The target is an ester cyclase from the Terrabacteria group, possibly one domain of it: MPDTELERNKAVVRRMVDEVLNEGRLDAIDELYAPALAAGARRWIAPFRASFPDMHMDVVDLIAEGDKVVGRFTCSGTHLGEWLRDAPTGRRFEKVDEVYIFRLRAGRIIHAWGIEDTLGRLEQLGLR

The starting binder is a nanobody: QVQLVESGGGLVQAGDSLRLSCAASGLTGTITVVGWFRQAPGREREFVASINIDTGTTYGTDSVKGRFAISRDNAKNTMYLQMNSLKPEDTAVYYCAAVIKRLRGINTLYWGQGTQVTVSS

In silico complex, binder last:
């Protein structure tokens, strides 16, 4: 029985990756995030997708415990818009590591913290 | 299935203008971004310009800024690169690329076959 909540929480994070990040369904943010966080999530995700419109996030690991889900991801994309004040290079980055810890309540994300290998992405784009 | 076909290349004199076209067919979704790239012999392909279809925002690399303009004909699924004040350094094969957003599945970057632009002095 407790494990079904853990699986439901992992499913929410997987939907966020598949629908919001990979398919660009930004309206799904309102389904997957608590209302207090939805605008903030959109402000972070939409510009990244504008910079890398073919971005794809792969789920490597999902680990759930309590009200938290830890995800290990890799991200790939093509630099076709401005990112970190750098004009698009047209170069591609592949399999850049990202780790996030999500906290969930009532089937919605209420907090997210993460680290991304930004130096690795910059190096692959020829911006380092 | 998805195909991008460039046209409008040719041999011109320095200072001339050309308009390249990129026609899309076989679309399984909507075009969200179009980019133009070029490759001169013995060099790596380089970014030239792009347009985000949703926002209308355009970008251009420094060497073409103010001379090249990217535009779109929504009715025809055709994108254009207007190239003015051409220089011999602009000689290259020009490729269009487009990101296609599908209802289901990942956004995919597709490439055209290329069209030759040769600028003589």

Numbering runs sequentially along each chain, and every mutation is in the binder. At the outset, binder V33 and V99 sit against target P53, the framework and CDR2 cover target loop residues around L80 and P88, and CDR3 reaches toward target G24 and H56. All structures and outcomes here are computed, with effects on binding inferred from modelled complexes rather than measured. The template is the best design so far.

## Design 1

The mutations are T to Y at position 32 in CDR1 and K to V at position 101 in CDR3. T32 grazes target P53, and K101 hydrogen-bonds to the backbone of target G24. The design scores level with the template and is not kept. Y32 rests on target A50 and P53 while V101 loses contact, so gain and loss may cancel.

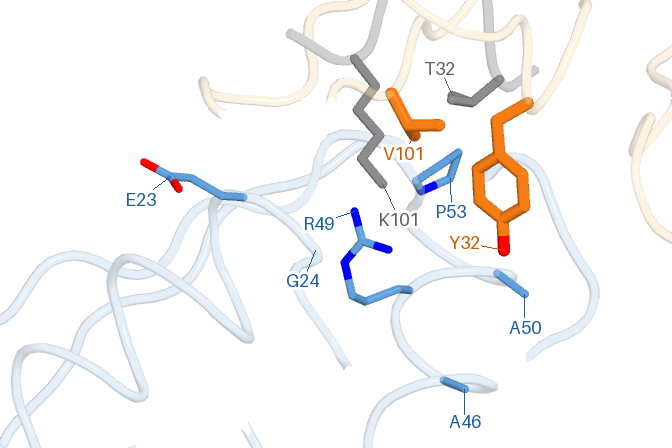
Positions 32 (T to Y) and 101 (K to V) near target G24, A50 and P53, with old side chains gray, new ones orange and target residues blue. In every panel, a dashed line is a polar contact in that particular model; the discussion ignores those that don't recur across predictions.

## Design 2

CDR3 takes V to P at position 99 and G to N at position 105. V99 lies against target P53 and D54, and G105 brushes target N22 and E23. This design scores above the template and replaces it. P99 keeps valine's contacts and N105 has no stable partner, but binder N107 trades its backbone partner, target P53, for N22 and M55. The benefit may come from reshaping the loop.

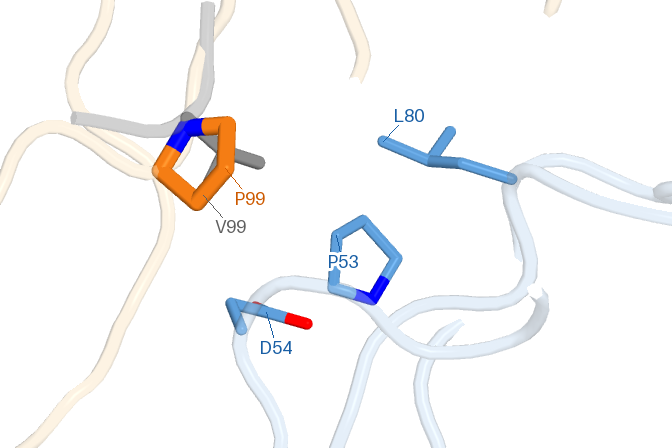
V to P at position 99, beside target P53, D54 and L80.

## Design 3

Next come P to T at position 99, over target P53 and D54, and I to L at position 106, against target H56. The result falls far below the template. T99 retains its partners, but L106 only skims the target, and binder N107 loses hydrogen bonds to target N22 and H56. CDR3 may be less well seated.

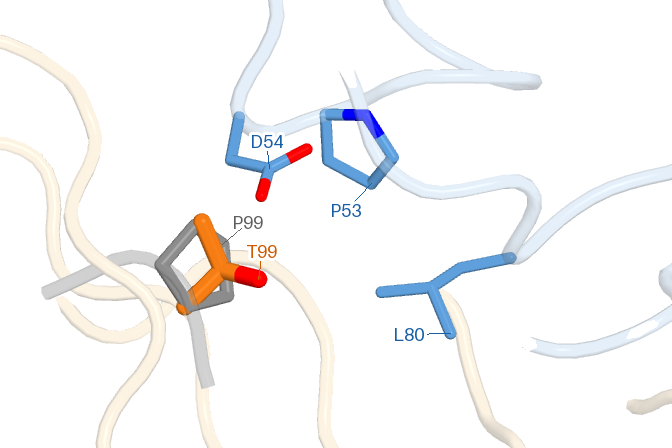
P to T at position 99, beside target P53, D54 and L80.

## Design 4

V to Y at position 33 in CDR1 accompanies N to H at position 107 in CDR3. V33 touches target P53 and L80, while N107 hydrogen-bonds to target N22, M55 and H56. The pair scores far below the template. Y33 adds a hydrogen bond to the target's L80 backbone, but the binder shifts and H107 merely leans on target D54. Losing asparagine's bonds probably outweighs the gain.

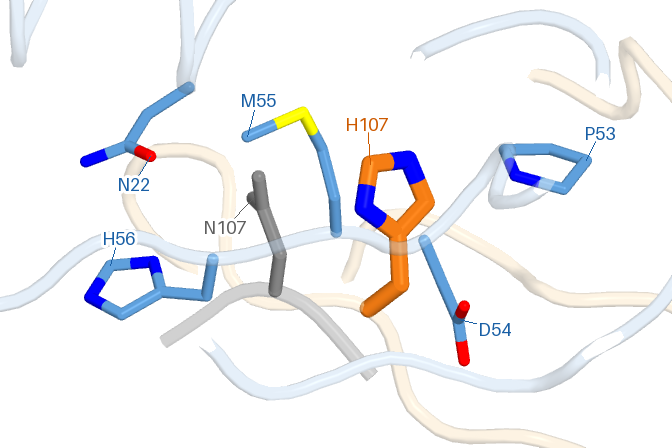
N to H at position 107, near target N22, D54, M55 and H56.

## Design 5

V to Y at position 33 and N to H at position 107 return, with P to V at position 99 and I to K at position 106. The old residues touch target N22, P53 through H56, and L80. Scoring above the template, this combination takes its place.

In a shifted pose, Y33 again bonds to the target's L80 backbone, and framework E44 forms a salt bridge with target R91. H107 now bonds to the target's N22 backbone and contacts E23 and D54, while K106 has no lasting contact. Only positions 99 and 106 differ from design 4, so one or both probably help histidine settle.

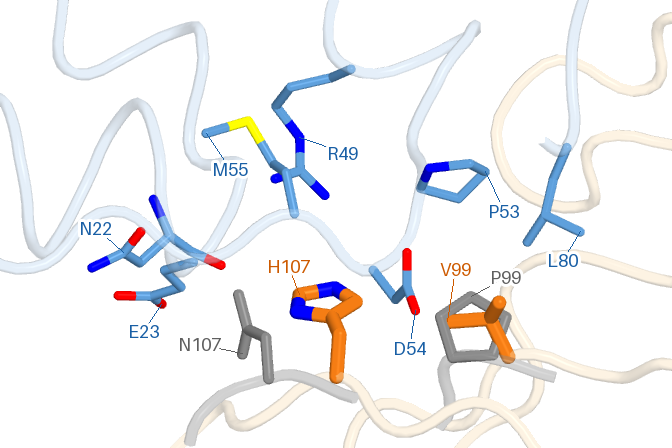
N to H at position 107 and P to V at position 99, near target N22, E23, P53 and D54.

## Design 6

Y to K at position 33 joins L to F at position 109 in CDR3. Both old residues touch target L80, with Y33 also on target P53 and L109 on target T78. The design lands far below the template, and its placement is uncertain. A charge and a bulkier ring may fit this largely nonpolar patch poorly.

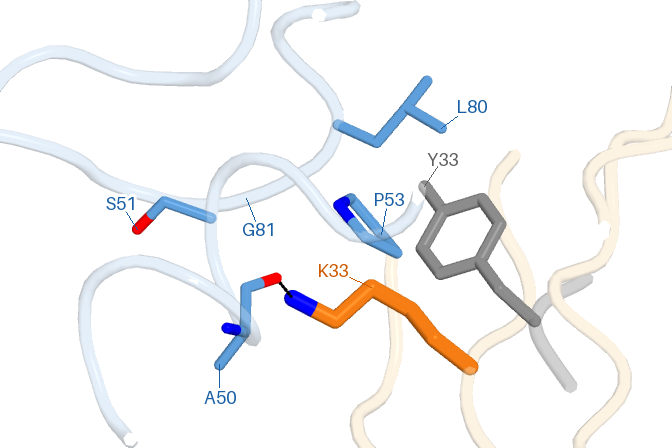
Y to K at position 33, near target P53 and L80.

## Design 7

Here the mutations are Y to L at position 33, which bonds to target L80, and K to N at position 101, which now forms a salt bridge with target E23. They score far below the template, with no reliable binding pose. Leucine lacks the hydroxyl and asparagine the charge, so both polar links are presumably lost.

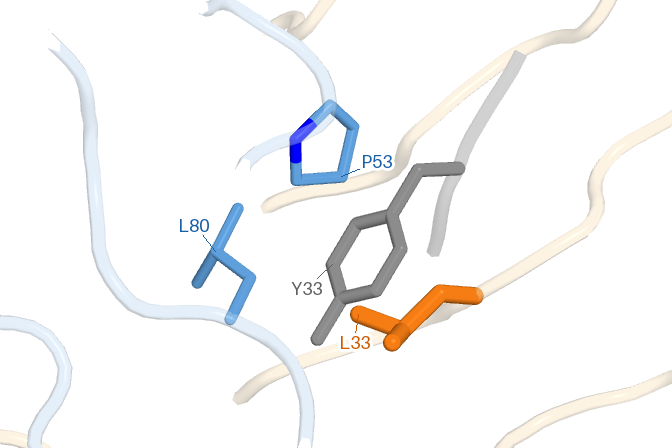
Y to L at position 33, beside target P53 and L80.

## Design 8

CDR3 receives V to L at position 99, K to R at position 101, N to P at position 105 and L to P at position 109. V99 touches target P53 and D54, K101 and N105 engage target E23, and L109 meets target T78 and L80. This scores far below the template. L99 gains target L80 as P109 loses it, and positions 101, 105 and 107 all release target E23. The prolines may distort the loop.

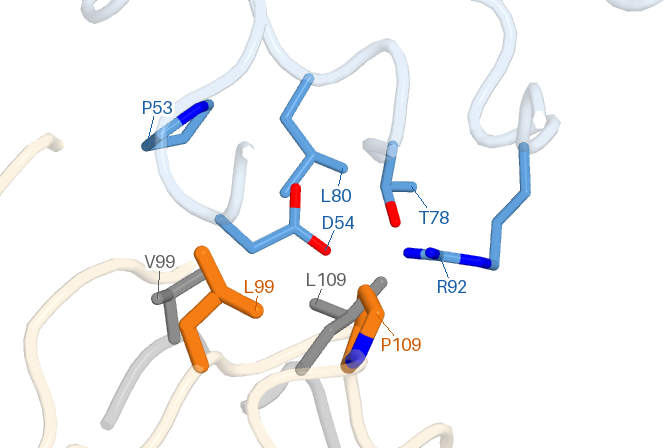
V to L at position 99 and L to P at position 109, near target D54, T78 and L80.

## Design 9

This design combines Y to G at position 33, Y to R at position 59, N to G at position 105 and L to D at position 109. Y59, in CDR2, lies on target E82 and P88, N105 bonds to target E23, and the others flank target L80. It ends far below the template and cannot be placed reliably. Stripping nonpolar surface from around target L80 and P88 is a plausible cause.

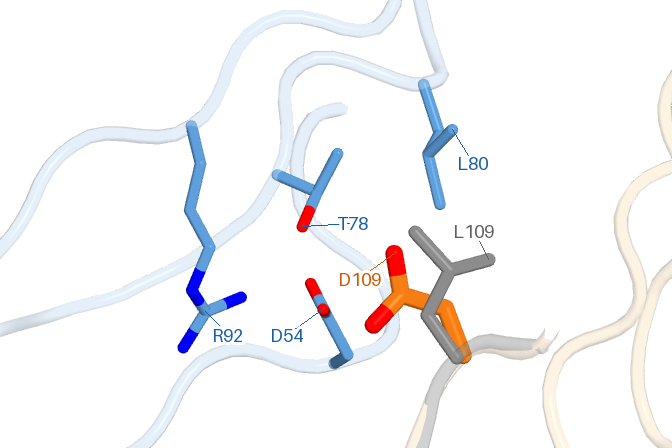
L to D at position 109, laid onto the template's pose near target D54, T78 and L80.

## Design 10

Y to H at position 33 and Y to H at position 59 replace the rings on target P53 and L80 and on target E82 and P88, respectively. The score drops far below the template's. H33 keeps only target P53, and H59 just grazes target E82. Histidine is probably too short and polar to stand in for one or both tyrosines.

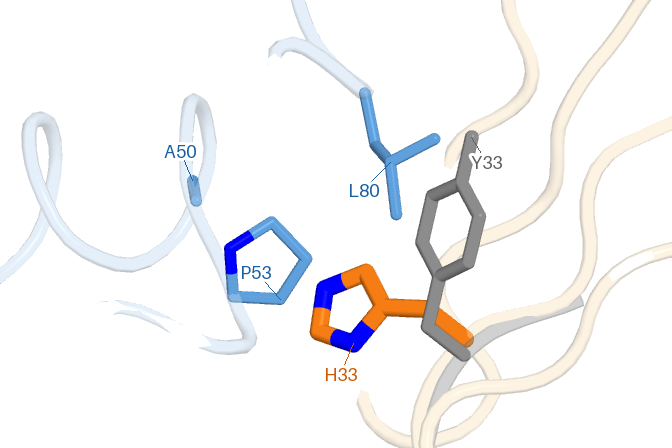
Y to H at position 33, near target A50, P53 and L80.

## Design 11

Y to N at position 59 alters the residue on target E82 and P88, and V to H at position 99 the one on target P53 and D54. Together they score far below the template. No dependable pose emerges to explain why, though both mutations put more polar groups at packing positions.

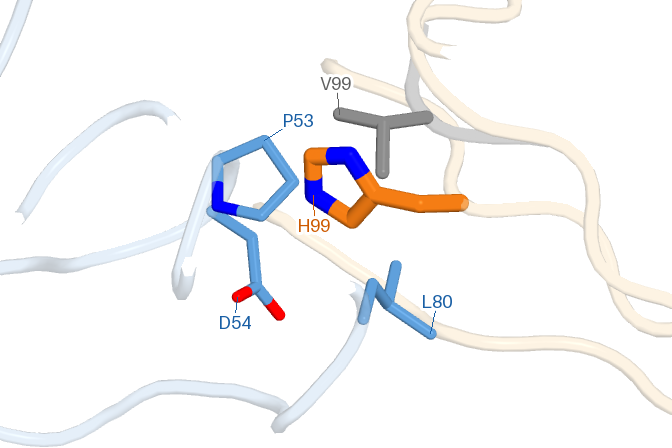
V to H at position 99, beside target P53, D54 and L80.

## Design 12

The mutations are R to S at position 104 and N to G at position 105, both in CDR3. R104 has no consistent partner, while N105 hydrogen-bonds to target E23. The design scores above the template and succeeds it. Both new residues touch the target only lightly, but binder H107 gains a hydrogen bond to target R49, and binder K101 swaps its salt bridge with target E23 for a bond to that residue's backbone. Smaller residues may let their neighbours settle better.

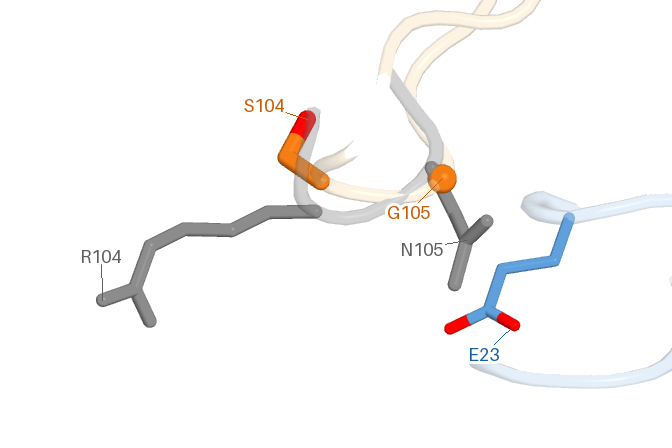
R to S at position 104 and N to G at position 105, near target E23.

## Design 13

Y to Q at position 33 and Y to A at position 59 come with S to Y at position 104 and L to W at position 109. The tyrosines cover target P53, L80 and P88, S104 skims target E23, and L109 meets target D54, T78 and L80. The result is far below the template, without a trustworthy pose. Lost aromatic packing or crowding in CDR3 could be responsible.

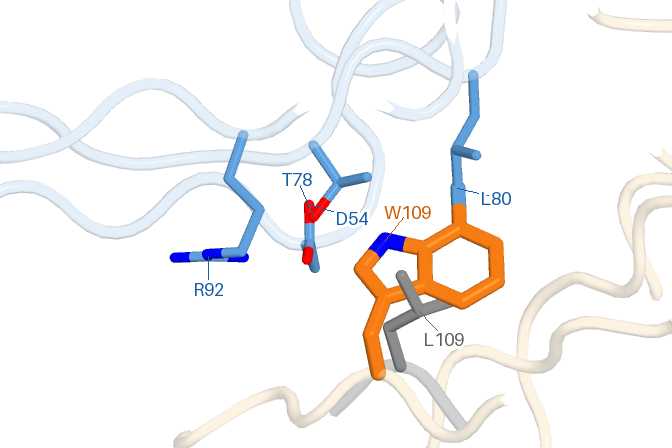
L to W at position 109, near target D54, T78 and L80.

## Design 14

This design makes Y to W at position 33, Y to F at position 59, V to M at position 99 and H to Y at position 107. H107 touches target N22, E23, R49 and D54, and the others cover target P53, D54, L80 and P88. It scores far below the template. The new residues all make contacts, so the size of the drop is hard to explain. Added bulk may be why W33 leaves target P53 and binder F37 and L109 lose target L80 and T78, respectively.

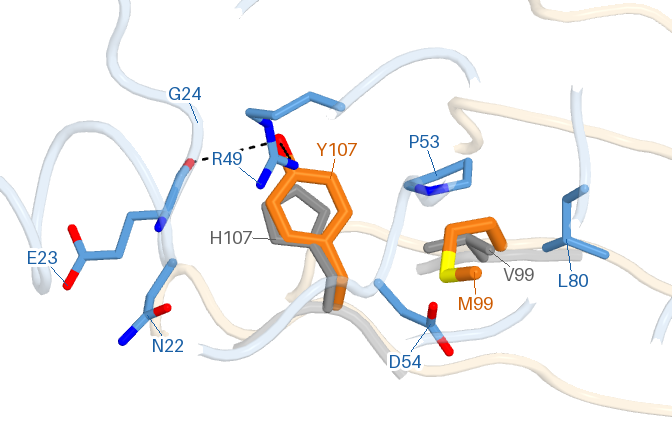
H to Y at position 107 and V to M at position 99, near target E23, R49, P53 and D54.

## Design 15

Y to L at position 33 and L to P at position 109 change residues flanking target L80. The pair comes in far below the template. L33 still touches target L80 but loses the hydrogen bond and target P53, while P109 keeps only target D54. Thinner coverage of this patch is the likely cost.

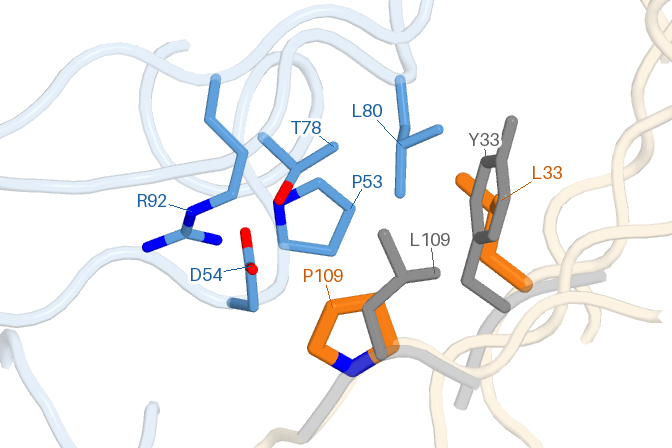
Y to L at position 33 and L to P at position 109, near target P53, T78 and L80.

## Design 16

The same neighbours of target L80 change through Y to H at position 33 and L to V at position 109. This scores far below the template. H33 loses target L80, V109 loses target T78, and binder H107 gives up its bond to target R49. The shorter side chains seem unable to span the patch.

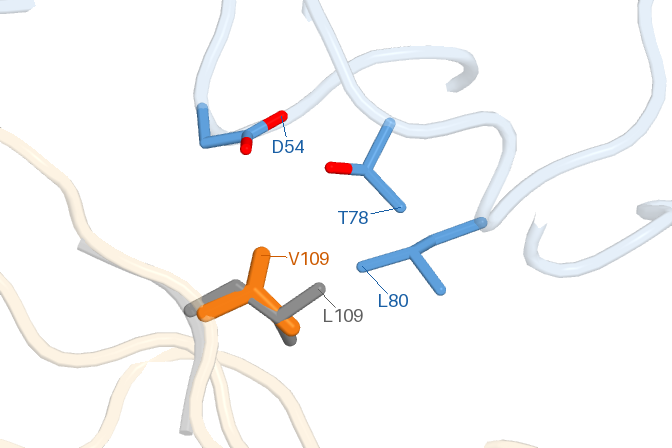
L to V at position 109, near target D54, T78 and L80.

## What the predictions favor

Design 12 is the best overall, scoring far above the start with a confidently predicted interface. It differs from the start by Y33, S104, K106 and H107: QVQLVESGGGLVQAGDSLRLSCAASGLTGTITYVGWFRQAPGREREFVASINIDTGTTYGTDSVKGRFAISRDNAKNTMYLQMNSLKPEDTAVYYCAAVIKRLSGKHTLYWGQGTQVTVSS

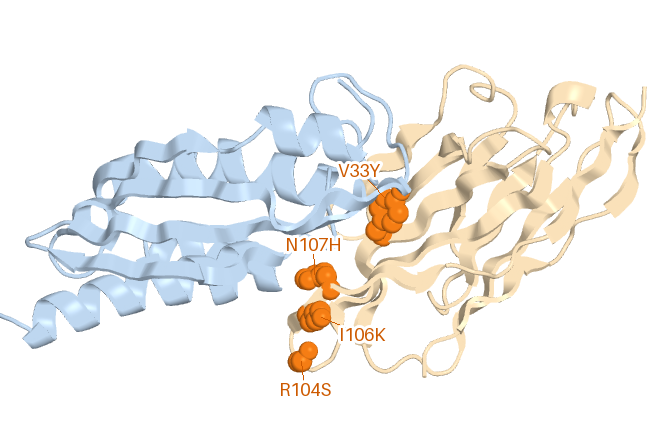
The final complex, with the target pale blue, the binder pale orange and side chains that differ from the start as orange spheres.

The predictions favor close packing around target P53 and L80. On the binder, that means tyrosine at 33 for its ring and its bond to the target backbone, compact valine at 99, and leucine at 109 reaching target T78. Binder Y59 and F47 cover target P88, F37 meets target L80 and G90, and E44 pairs with target R91.

At the polar edge formed by target N22, E23 and R49, the models favor binder K101 and H107 with small residues at 104 and 105, although histidine's value appears to depend on its neighbours. They disfavor replacing either tyrosine, enlarging position 99, or giving position 109 a charge, a proline or a different size. Because mutations always come in groups, these preferences are inferences from combinations.